Student: The target is 1,4-dihydroxy-2-naphthoyl-CoA hydrolase from Pseudomonadota.

Target sequence: MQTNHTFRLQHKIHFSRCDPAGIIFYPQYFILFNDLVESWIDAILPGGYQGLIGERRVGMPTVHIESEFRAISRFGEQVWLELEVARLGNRSITLAWRCVGMDDVVRMSAVQTIVTTSLETHTSIAIPEDLRAALERAAPASG

Starting nanobody sequence: DVQLVESGGGLVQPGGSLRLSCAASGRTSSIKVMGWFRQAPGKEREFIGAILLSNRMLYYAVSEKGRFTISRDNSKNTLYLQMNSLRPEDTAVYYCAAVRSKILLDFLDNPDYWGQGTLVTVSS

Folding the sequences together gives this model.
Amino acid sequence: MQTNHTFRLQHKIHFSRCDPAGIIFYPQYFILFNDLVESWIDAILPGGYQGLIGERRVGMPTVHIESEFRAISRFGEQVWLELEVARLGNRSITLAWRCVGMDDVVRMSAVQTIVTTSLETHTSIAIPEDLRAALERAAPASG
Amino acid sequence: DVQLVESGGGLVQPGGSLRLSCAASGRTSSIKVMGWFRQAPGKEREFIGAILLSNRMLYYAVSEKGRFTISRDNSKNTLYLQMNSLRPEDTAVYYCAAVRSKILLDFLDNPDYWGQGTLVTVSS
């Protein structure tokens, strides 16, 4: 059986994330999912996101993102923020994002490609071995 | 220390649903991750899903996406596994587990606490 893992966080759409009509302002999704990615790294790597970036000087810049906005999310609603590994390359990580309402309607989705880089040379590097092992454990490859 | 007791297993027909419960007792404040595994006859134990208690982030094996849902009742220290659209291949002993570490890999590798398991049989 093919196995990947999905991280899932229930989240309330706060007033501060919405436009004057009470609907989430679309750039806020990217902030919400970036926060989710950080929380995920904190959960799978002992030094967490801060250790990776701040101490080890490994950057995770986004090099490509595609998104779709299919339905609105309103102030005060509960939604699921879902994150899964779609692909692991030698130097790249592809993540899938979905915001899903309690009604199981996908409100927003995205596919994000991150490249691991050295913050000292600003060039791509192989995914660090401990991070790769963590991602593989959290997102077992199908083969 | 910490004790985990599963309940809710039983016999169910294909397409049916079951809700498993895991009651945690003892020094439950030390637990950082809770979740579910299962072991089918003749197979290795496999991960189903987990919850990180600090931020309630849920983590699922992809094969169970959409059919199984983990939830928690904080007031009763109870973890639930709602299983829908059950199939004969879901027949297994289901285990609740917990770990004191906030690191998910520690949960996946070697949980600190295990329940005794509850049998789910899906048979026509």
């Amino acid at each position: 059986m093919q196995t990947n893992h999905t991280f899932r966080l229930q989240h309330k759409i706060h007033f501060s994330r919405c436009d004057p009509a009470g609907i989430i302002f679309y750039p806020q999704y990217f902030i919400l999912f970036n926060d989710l990615v950080e929380s995920w790294i904190d959960a799978i790597l002992p030094g967490g996101y801060q250790g990776l970036i701040g101490e080890r000087r490994v950057g995770m810049p986004t090099v490509h993102i595609e998104s779709e906005f299919r339905a609105i999310s309103r102030f005060g609603e509960q939604v699921w923020l879902e994150l899964e590994v779609a692909r692991l390359g030698n130097r790249s990580i592809t993540l899938a994002w979905r915001c899903v309402g309690m009604d199981d309607v996908v409100r927003m989705s995205a596919v994000q490609t991150i490249v691991t880089t050295s913050l000292e040379t600003h060039t791509s590097i192989a995914i660090p071995e401990d991070l790769r092992a963590a991602l593989e454990r959290a997102a077992p490859a199908s083969g | 220390d910490v004790q985990l007791v599963e309940s809710g297993g039983g016999l169910v027909q294909p397409g049916g649903s079951l809700r498993l419960s895991c009651a945690a007792s003892g020094r439950t404040s030390s637990i950082k991750v809770m979740g579910w595994f299962r072991q089918a006859p003749g197979k290795e134990r496999e991960f189903i899903g987990a919850i990180l208690l600090s931020n309630r982030m849920l983590y699922y094996a992809v094969s169970e996406k959409g059919r199984f849902t983990i939830s928690r009742d904080n007031s009763k220290n109870t973890l639930y596994l709602q299983m829908n659209s059950l199939r004969p291949e879901d027949t297994a002993v289901y285990y609740c587990a917990a770990v004191r570490s906030k690191i998910l890999l520690d949960f996946l590798d070697n949980p600190d606490y295990w329940g005794q398991g509850t049998l789910v049989t899906v048979s026509s």

Tutor: All the structures and binding outcomes we discuss are computed predictions, and none is a measurement.

Student: Numbering sequentially along each chain, what does the nanobody mutation Leu105 to His, in CDR3, do?

Tutor: It is predicted to improve binding. The starting design has no reliable placement on the target, whereas this variant settles with His105 against the target's Ile44, Ala134 and Arg137. A flat ring with polar nitrogens may suit this partly greasy, partly charged patch better than leucine does. This variant becomes the parent sequence, on which further mutations are made.

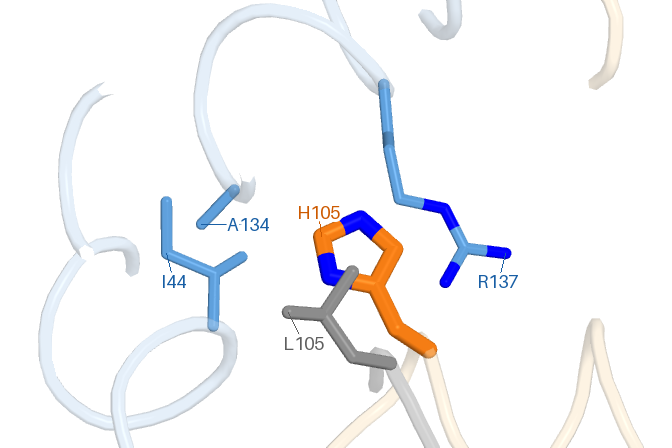
Leu105 to His, with the old side chain gray, the new one orange, and target residues Ile44, Ala134 and Arg137 blue. The close-ups each come from a single predicted structure, whose polar contacts are dashed; the text follows the consensus of the predictions, so the two can differ.

Student: What about Leu108 to Trp, in the same loop?

Tutor: Predicted binding is weaker. Leu108 only grazes the target's Arg137, while tryptophan lies against both that arginine and the target's His5. However, the binder's His105 loses its contact with target Ile44, so the bulky ring may gain its contacts at a neighbor's expense. The parent sequence keeps leucine.

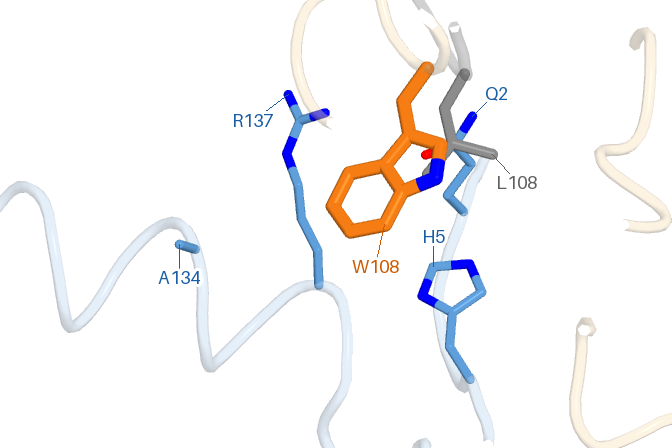
Leu108 to Trp, near target residues His5, Ala134 and Arg137.

Student: And Ile103 to Thr together with Asp109 to Gly, both in CDR3?

Tutor: The pair is predicted to impair binding severely and is dropped. In the parent sequence, Ile103 rests on the target's Pro46, and Asp109 forms a salt bridge with the target's Arg137. The variant cannot be placed with confidence. It gives up both hydrophobic surface and a negative charge, and either loss could be responsible.

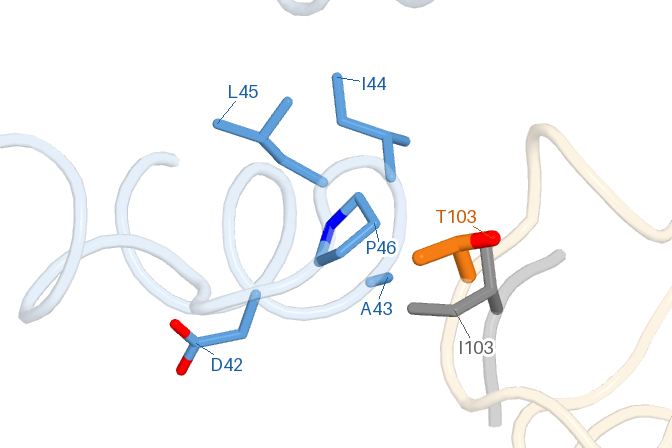
Ile103 to Thr, beside the target stretch from Asp42 to Pro46.

Student: How does Leu104 to Ile fare?

Tutor: Predicted binding is stronger. This CDR3 position keeps its backbone hydrogen bond to the target's Ala43, while its packing shifts from target Phe7 to Ile44. Isoleucine is the same size as leucine but branches nearer the backbone, which may fit better against this target helix. Ile104 joins His105 in the parent sequence.

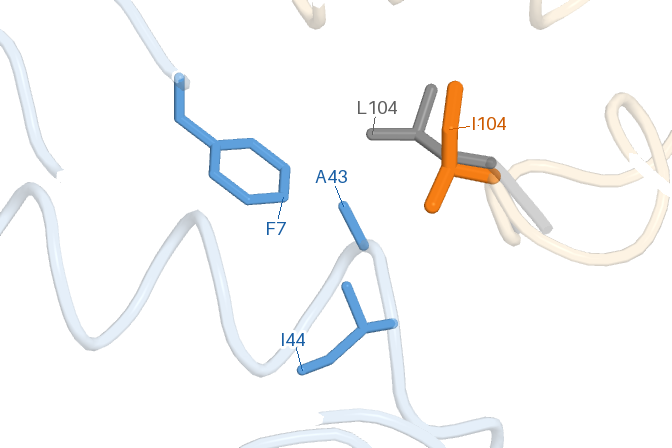
Leu104 to Ile, with target residues Phe7, Ala43 and Ile44.

Student: Suppose Arg56 to Glu in CDR2 is combined with Lys102 to Trp in CDR3.

Tutor: Predicted binding is far weaker, so neither is kept. Arg56 only brushes the target's Arg8 and Leu9, as Lys102 does the target's Asp42 and Ala43, yet the variant has no dependable bound arrangement. Such light contacts do not explain the loss, and the charge reversal cannot be separated from the added bulk.

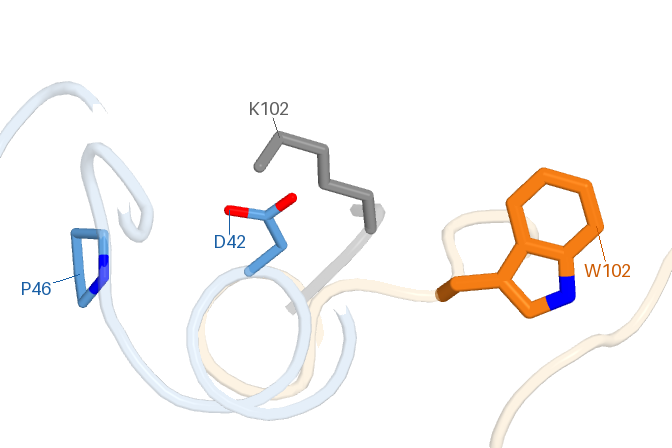
Lys102 to Trp, near target residues Asp42 and Pro46.

Student: What happens with Tyr59 to Phe, in CDR2?

Tutor: Predicted binding is about the same. Tyrosine's hydrogen bond to the target's His5 disappears, but the ring still sits against His5 and Phe7. That suggests the hydrogen bond adds little here. The parent sequence retains Tyr59.

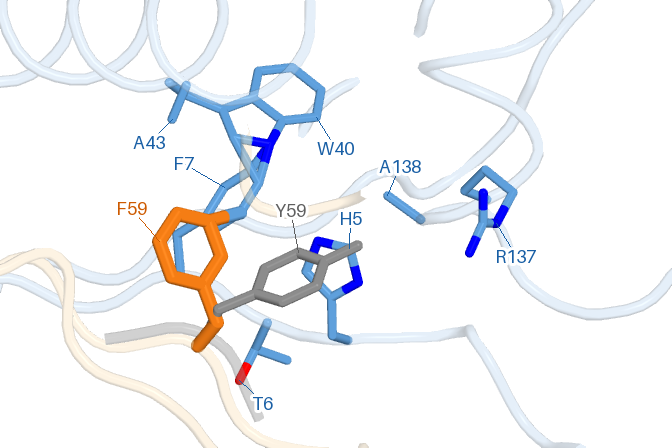
Tyr59 to Phe, among target residues His5, Phe7, Trp40 and Ala43.

Student: And Tyr59 to Asp with Ile103 to Ala?

Tutor: Together they are predicted to impair binding greatly, and both are discarded. In the parent sequence, Tyr59 meets the target's His5 and Phe7, and Ile103 meets its Ile44 and Pro46. With a small acid and a methyl group in their places, no convincing complex emerges. Lost hydrophobic packing is a plausible cause, at either position or both.

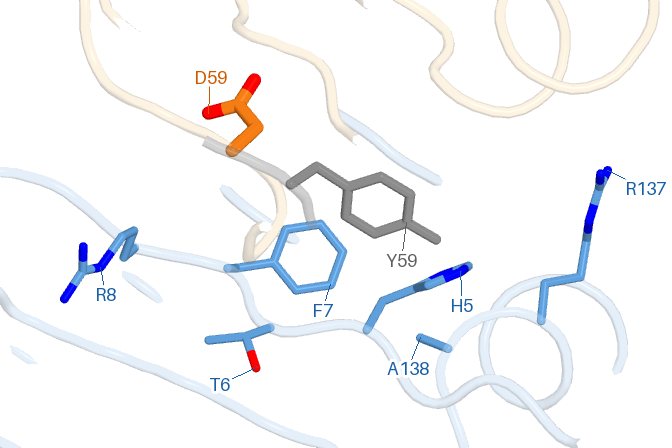
Tyr59 to Asp, overlaid on the parent sequence's pose, with target residues His5, Thr6 and Phe7.

Student: What comes of Arg56 to Tyr, Met57 to Ala and Leu108 to Ile?

Tutor: Predicted binding is much stronger. Positions 56 and 108 touch the target only lightly, before and after. In CDR2, Met57 reaches the target's Phe7, Ser39 and Trp40, whereas alanine meets only Phe7. Elsewhere, the binder's Ile104 trades packing against target Ile44 for Phe7 and Ala43, and its framework Val62 lets go of target Asn4 and His5.

A smaller residue 57 might let the loops seat better, and removing a positive charge near the target's Arg8 might also help, but no single mutation can take the credit. All three enter the parent sequence.

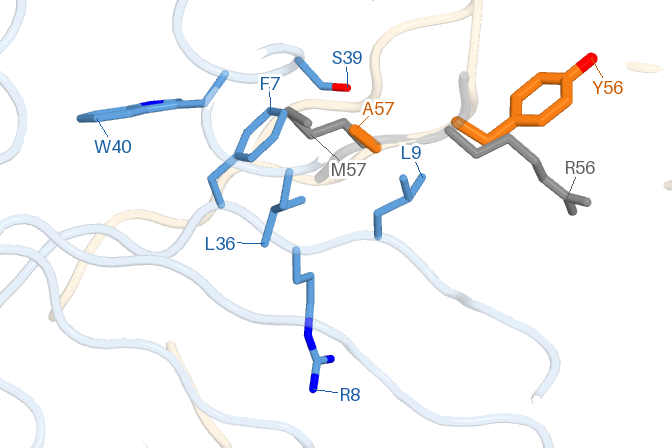
Met57 to Ala and Arg56 to Tyr, with target residues Phe7, Arg8, Leu9, Ser39 and Trp40.

Student: On that background, what does Tyr59 to Leu do?

Tutor: It leaves predicted binding essentially unchanged. Leucine covers the target's His5 and Phe7 as tyrosine does, and the binder's Val62 regains its backbone hydrogen bond to target Asn4 and its contact with His5. An aromatic ring seems dispensable at 59, though the parent sequence stays as it is.

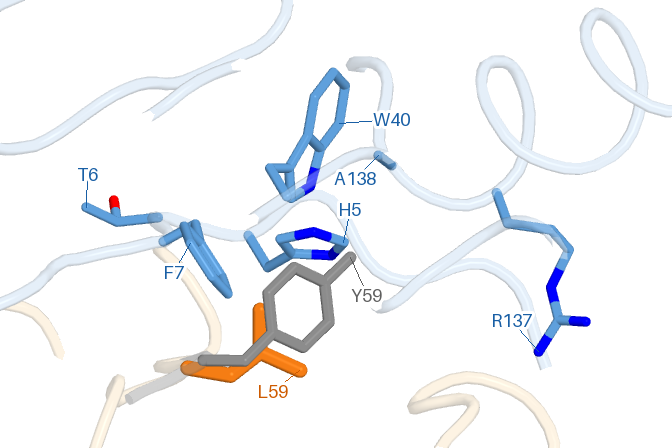
Tyr59 to Leu, beside target residues His5, Phe7 and Trp40.

Student: How about Tyr59 to Arg plus Ile103 to Leu?

Tutor: This variant is predicted to bind far more weakly and is set aside. Tyr59 lies on the target's His5 and Phe7, and Ile103 on its Ile44, Leu45 and Pro46, but after the mutations the nanobody's position is uncertain. Arginine may be unwelcome among those rings, or position 103 may need isoleucine's particular shape.

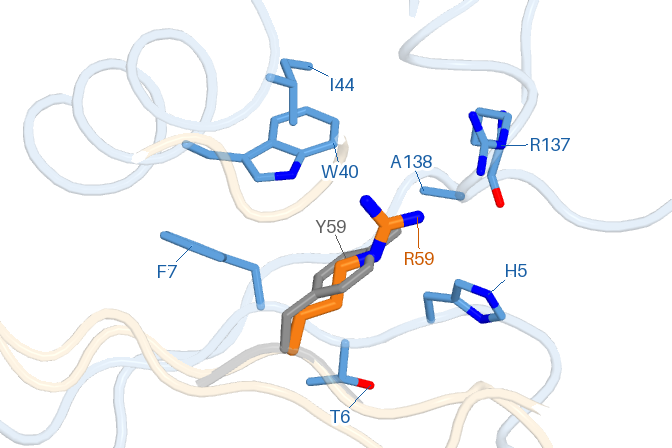
Tyr59 to Arg, overlaid on the parent sequence's pose, with target residues His5, Phe7, Trp40 and Ile44.

Student: What about Leu58 to Asp, Ile103 to Ala and Ile108 to Thr?

Tutor: Predicted binding falls sharply, and none is carried forward. Leu58, in CDR2, makes a backbone hydrogen bond with the target's Arg8 and leans on Arg8 and Trp80. Ile103 covers target residues Ile44 to Pro46, while Ile108 hardly reaches target Arg137. The variant strips hydrophobic surface from each position and has no trustworthy pose. Every variant that alters Ile103 shares that fate, although each carries other mutations too.

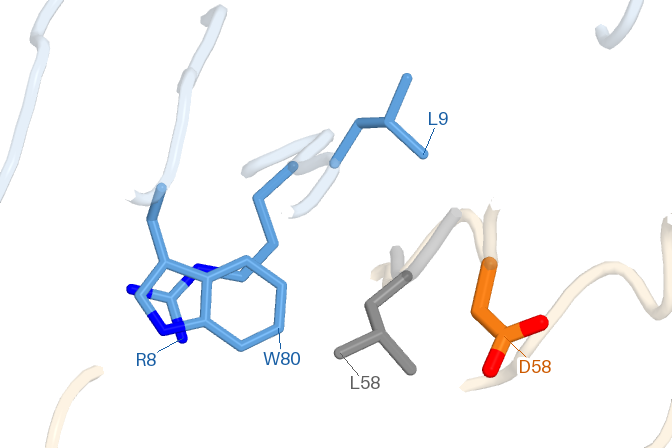
Leu58 to Asp, overlaid on the parent sequence's pose, with target residues Arg8, Leu9 and Trp80.

Student: And Tyr56 to Asn, Leu58 to Tyr and Tyr59 to Ser, all in CDR2?

Tutor: There is little change in predicted binding. Asn56 remains peripheral, and Tyr58 preserves leucine's backbone bond to target Arg8 and its packing with Arg8 and Trp80. Ser59 only skims the target's His5, Thr6 and Phe7. Meanwhile, the binder's Phe47, Leu52 and Ala57 pick up target His5, Ala43 and Leu9, respectively, which may offset the missing ring. The parent sequence is retained.

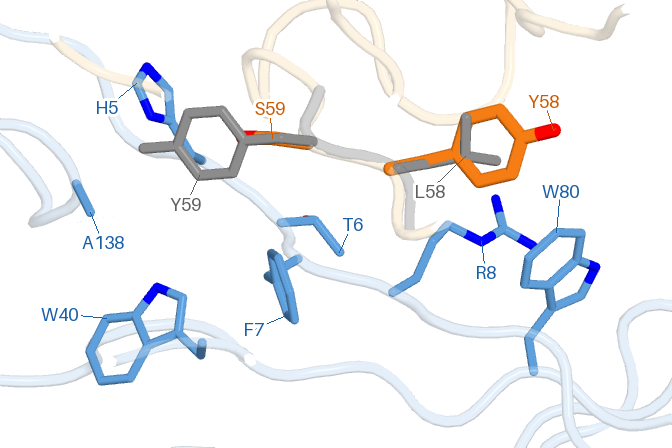
Leu58 to Tyr and Tyr59 to Ser, with target residues His5, Phe7, Arg8 and Trp80.

Student: What does His105 to Leu do in the present parent sequence?

Tutor: It is predicted to impair binding. Leucine still meets the target's Ala134 and Arg137 but no longer Ile44, while the binder's Tyr59 gains a contact with target Thr6. This agrees with the idea that the patch prefers a polar ring, and His105 stays.

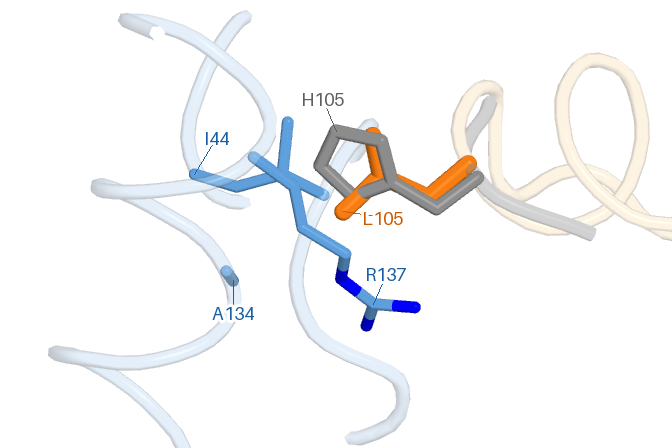
His105 to Leu, with target residues Ile44, Ala134 and Arg137.

Student: And Asp109 to Trp?

Tutor: Predicted binding is much weaker. Tryptophan can lie against the target's Arg137, but it cannot replace aspartate's salt bridge, and the binder's Ile104 also loses target Phe7. Because this mutation comes alone, it is better evidence that the charge pair matters, although the added bulk may contribute. Asp109 is kept.

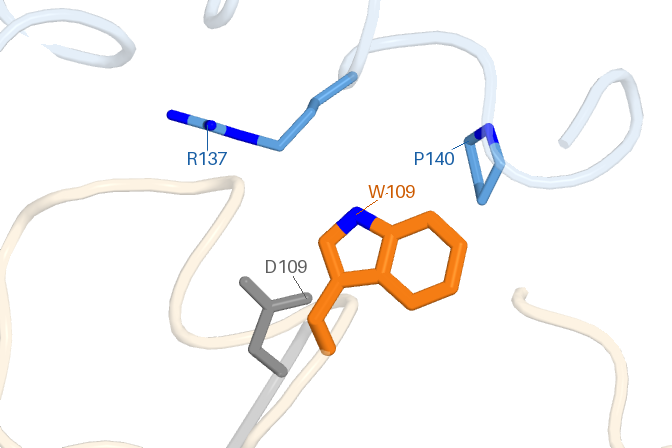
Asp109 to Trp, near target residues Arg137 and Pro140.

Student: What is the effect of Ala57 to Val?

Tutor: It is predicted to impair binding greatly, so alanine remains. Valine keeps the contact with target Phe7 and adds Leu9, and the binder's Leu52 gains target Ala43. However, the binder's Ile104 loses its packing against Phe7 and Ala43. Since the longer, flexible methionine is accommodated in earlier variants, the trouble may be bulk right beside the backbone, which could shift how the loops sit.

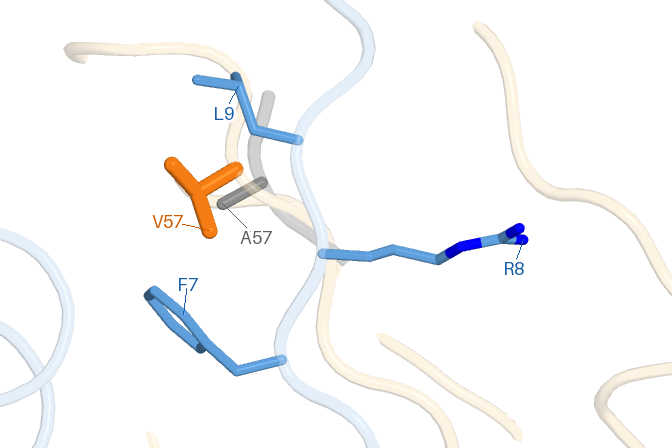
Ala57 to Val, beside target residues Phe7, Arg8 and Leu9.

Student: How does Lys32 to Gln, in CDR1, fare with Tyr56 to Glu and His105 to Glu?

Tutor: Far weaker binding is predicted, and the parent sequence stands. Position 32 has no lasting target contact either way, and 56 stays at the fringe of target Leu9. Glu105 forms a salt bridge with the target's Arg137 but gives up histidine's packing against Ile44, Ala134 and Arg137. The binder's Ile108 now rests on that arginine, while its Ile104 loses target Phe7. A new charge pair may be poor compensation for lost packing, though the other mutations could share the blame.

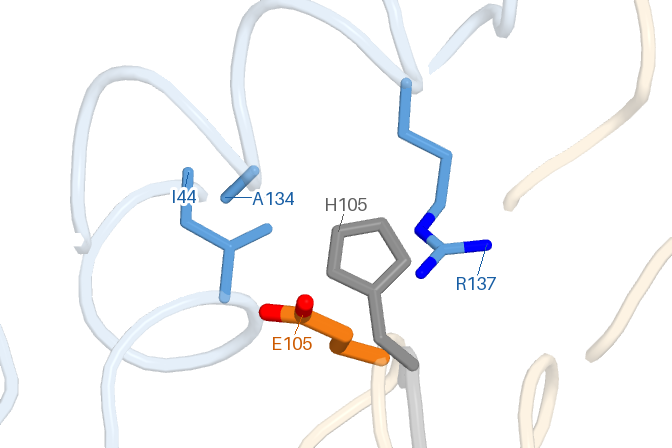
His105 to Glu, with target residues Ile44, Ala134 and Arg137.

Student: What about Ser54 to Glu, Tyr56 to Gly and His105 to Leu?

Tutor: Predicted binding is weaker, and the variant is not kept. Position 54, in CDR2, makes no steady contact before or after, and Gly56, like tyrosine, scarcely meets target Leu9. Here Leu105 retains the target's Ile44, Ala134 and Arg137, so the contacts do not explain the decline. It does match the result for His105 to Leu alone, hinting that histidine offers more than just reaching Ile44.

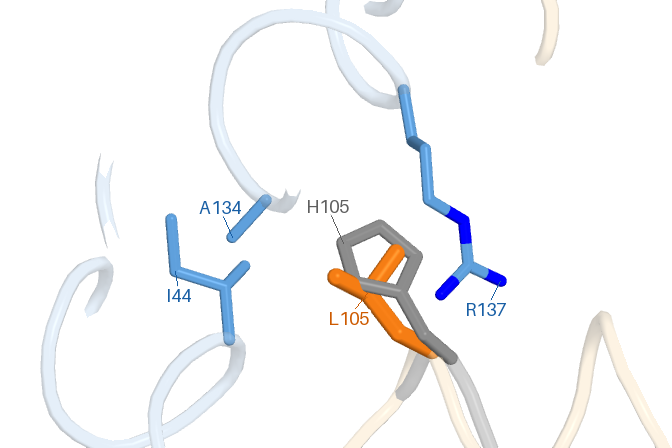
His105 to Leu in this variant, beside target residues Ile44, Ala134 and Arg137.

Student: And Tyr59 to Phe together with Ile108 to Leu?

Tutor: The combination is predicted to improve binding. Phe59 keeps the target's His5 and Phe7 and also reaches Trp40 and Ala43. Leu108 stays marginal, brushing target Met1 and Thr3 as well as Arg137. In the binder's framework, Phe37 gains target Met1, and Val62 recovers target Asn4 and His5, while Ile104 in CDR3 loses its packing with target Phe7 and Ala43.

Without a hydroxyl, the ring may settle further into a hydrophobic patch. Yet Tyr59 to Phe alone is neutral in an earlier parent sequence, so the gain may depend on Leu108 or the intervening mutations. Both mutations are carried forward.

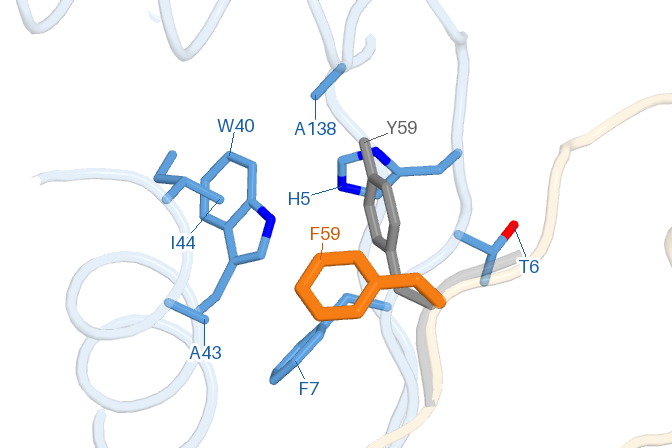
Tyr59 to Phe, with target residues His5, Phe7, Trp40, Ala43 and Ile44.

Student: Which design comes out best overall?

Tutor: That last variant does, with a confidently modelled interface and much stronger predicted binding than the start. Its net mutations are Arg56 to Tyr, Met57 to Ala, Tyr59 to Phe, Leu104 to Ile and Leu105 to His.

Final sequence: DVQLVESGGGLVQPGGSLRLSCAASGRTSSIKVMGWFRQAPGKEREFIGAILLSNYALFYAVSEKGRFTISRDNSKNTLYLQMNSLRPEDTAVYYCAAVRSKIIHDFLDNPDYWGQGTLVTVSS

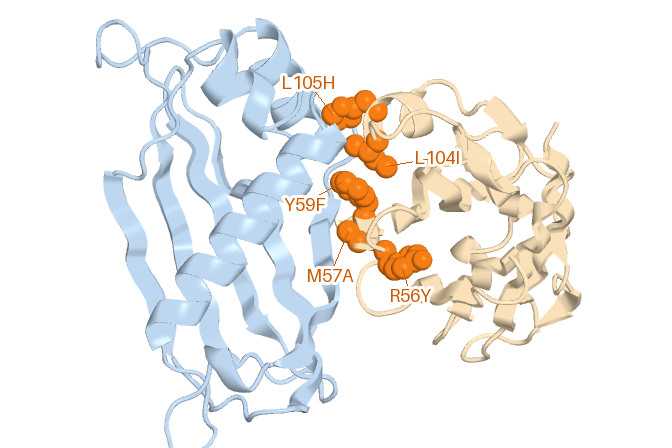
The whole final complex, with the target pale blue, the binder pale orange, and side chains that differ from the start as orange spheres.

Student: So what does this target want from a binder?

Tutor: The predictions favor a binder that holds both the target's N-terminal strand and the nearby helices. Along the strand and its adjoining loop, the binder's Leu58, Tyr60 and Val62 make backbone hydrogen bonds to target Arg8, Thr6 and Asn4, respectively. Alanine is favored at binder position 57, against target Phe7. Phenylalanine at 59 fits among the target's His5, Phe7 and Trp40, though that position tolerates several uncharged residues.

At the helices, the predictions favor isoleucine at binder positions 103 and 104, around target Ile44, with Ile104 bonded through its backbone to target Ala43. They also favor histidine at 105, which in the final model hydrogen bonds to the backbone of target Ile44, and aspartate at 109 to pair with target Arg137.

They argue against valine at 57, leucine at 105 and tryptophan at 108 or 109. Replacing Ile103, or putting a charge at 58, 59 or 105, also looks risky, although that evidence comes only from combined mutations. An added contact is no guarantee of stronger predicted binding, especially when a neighboring residue loses its own.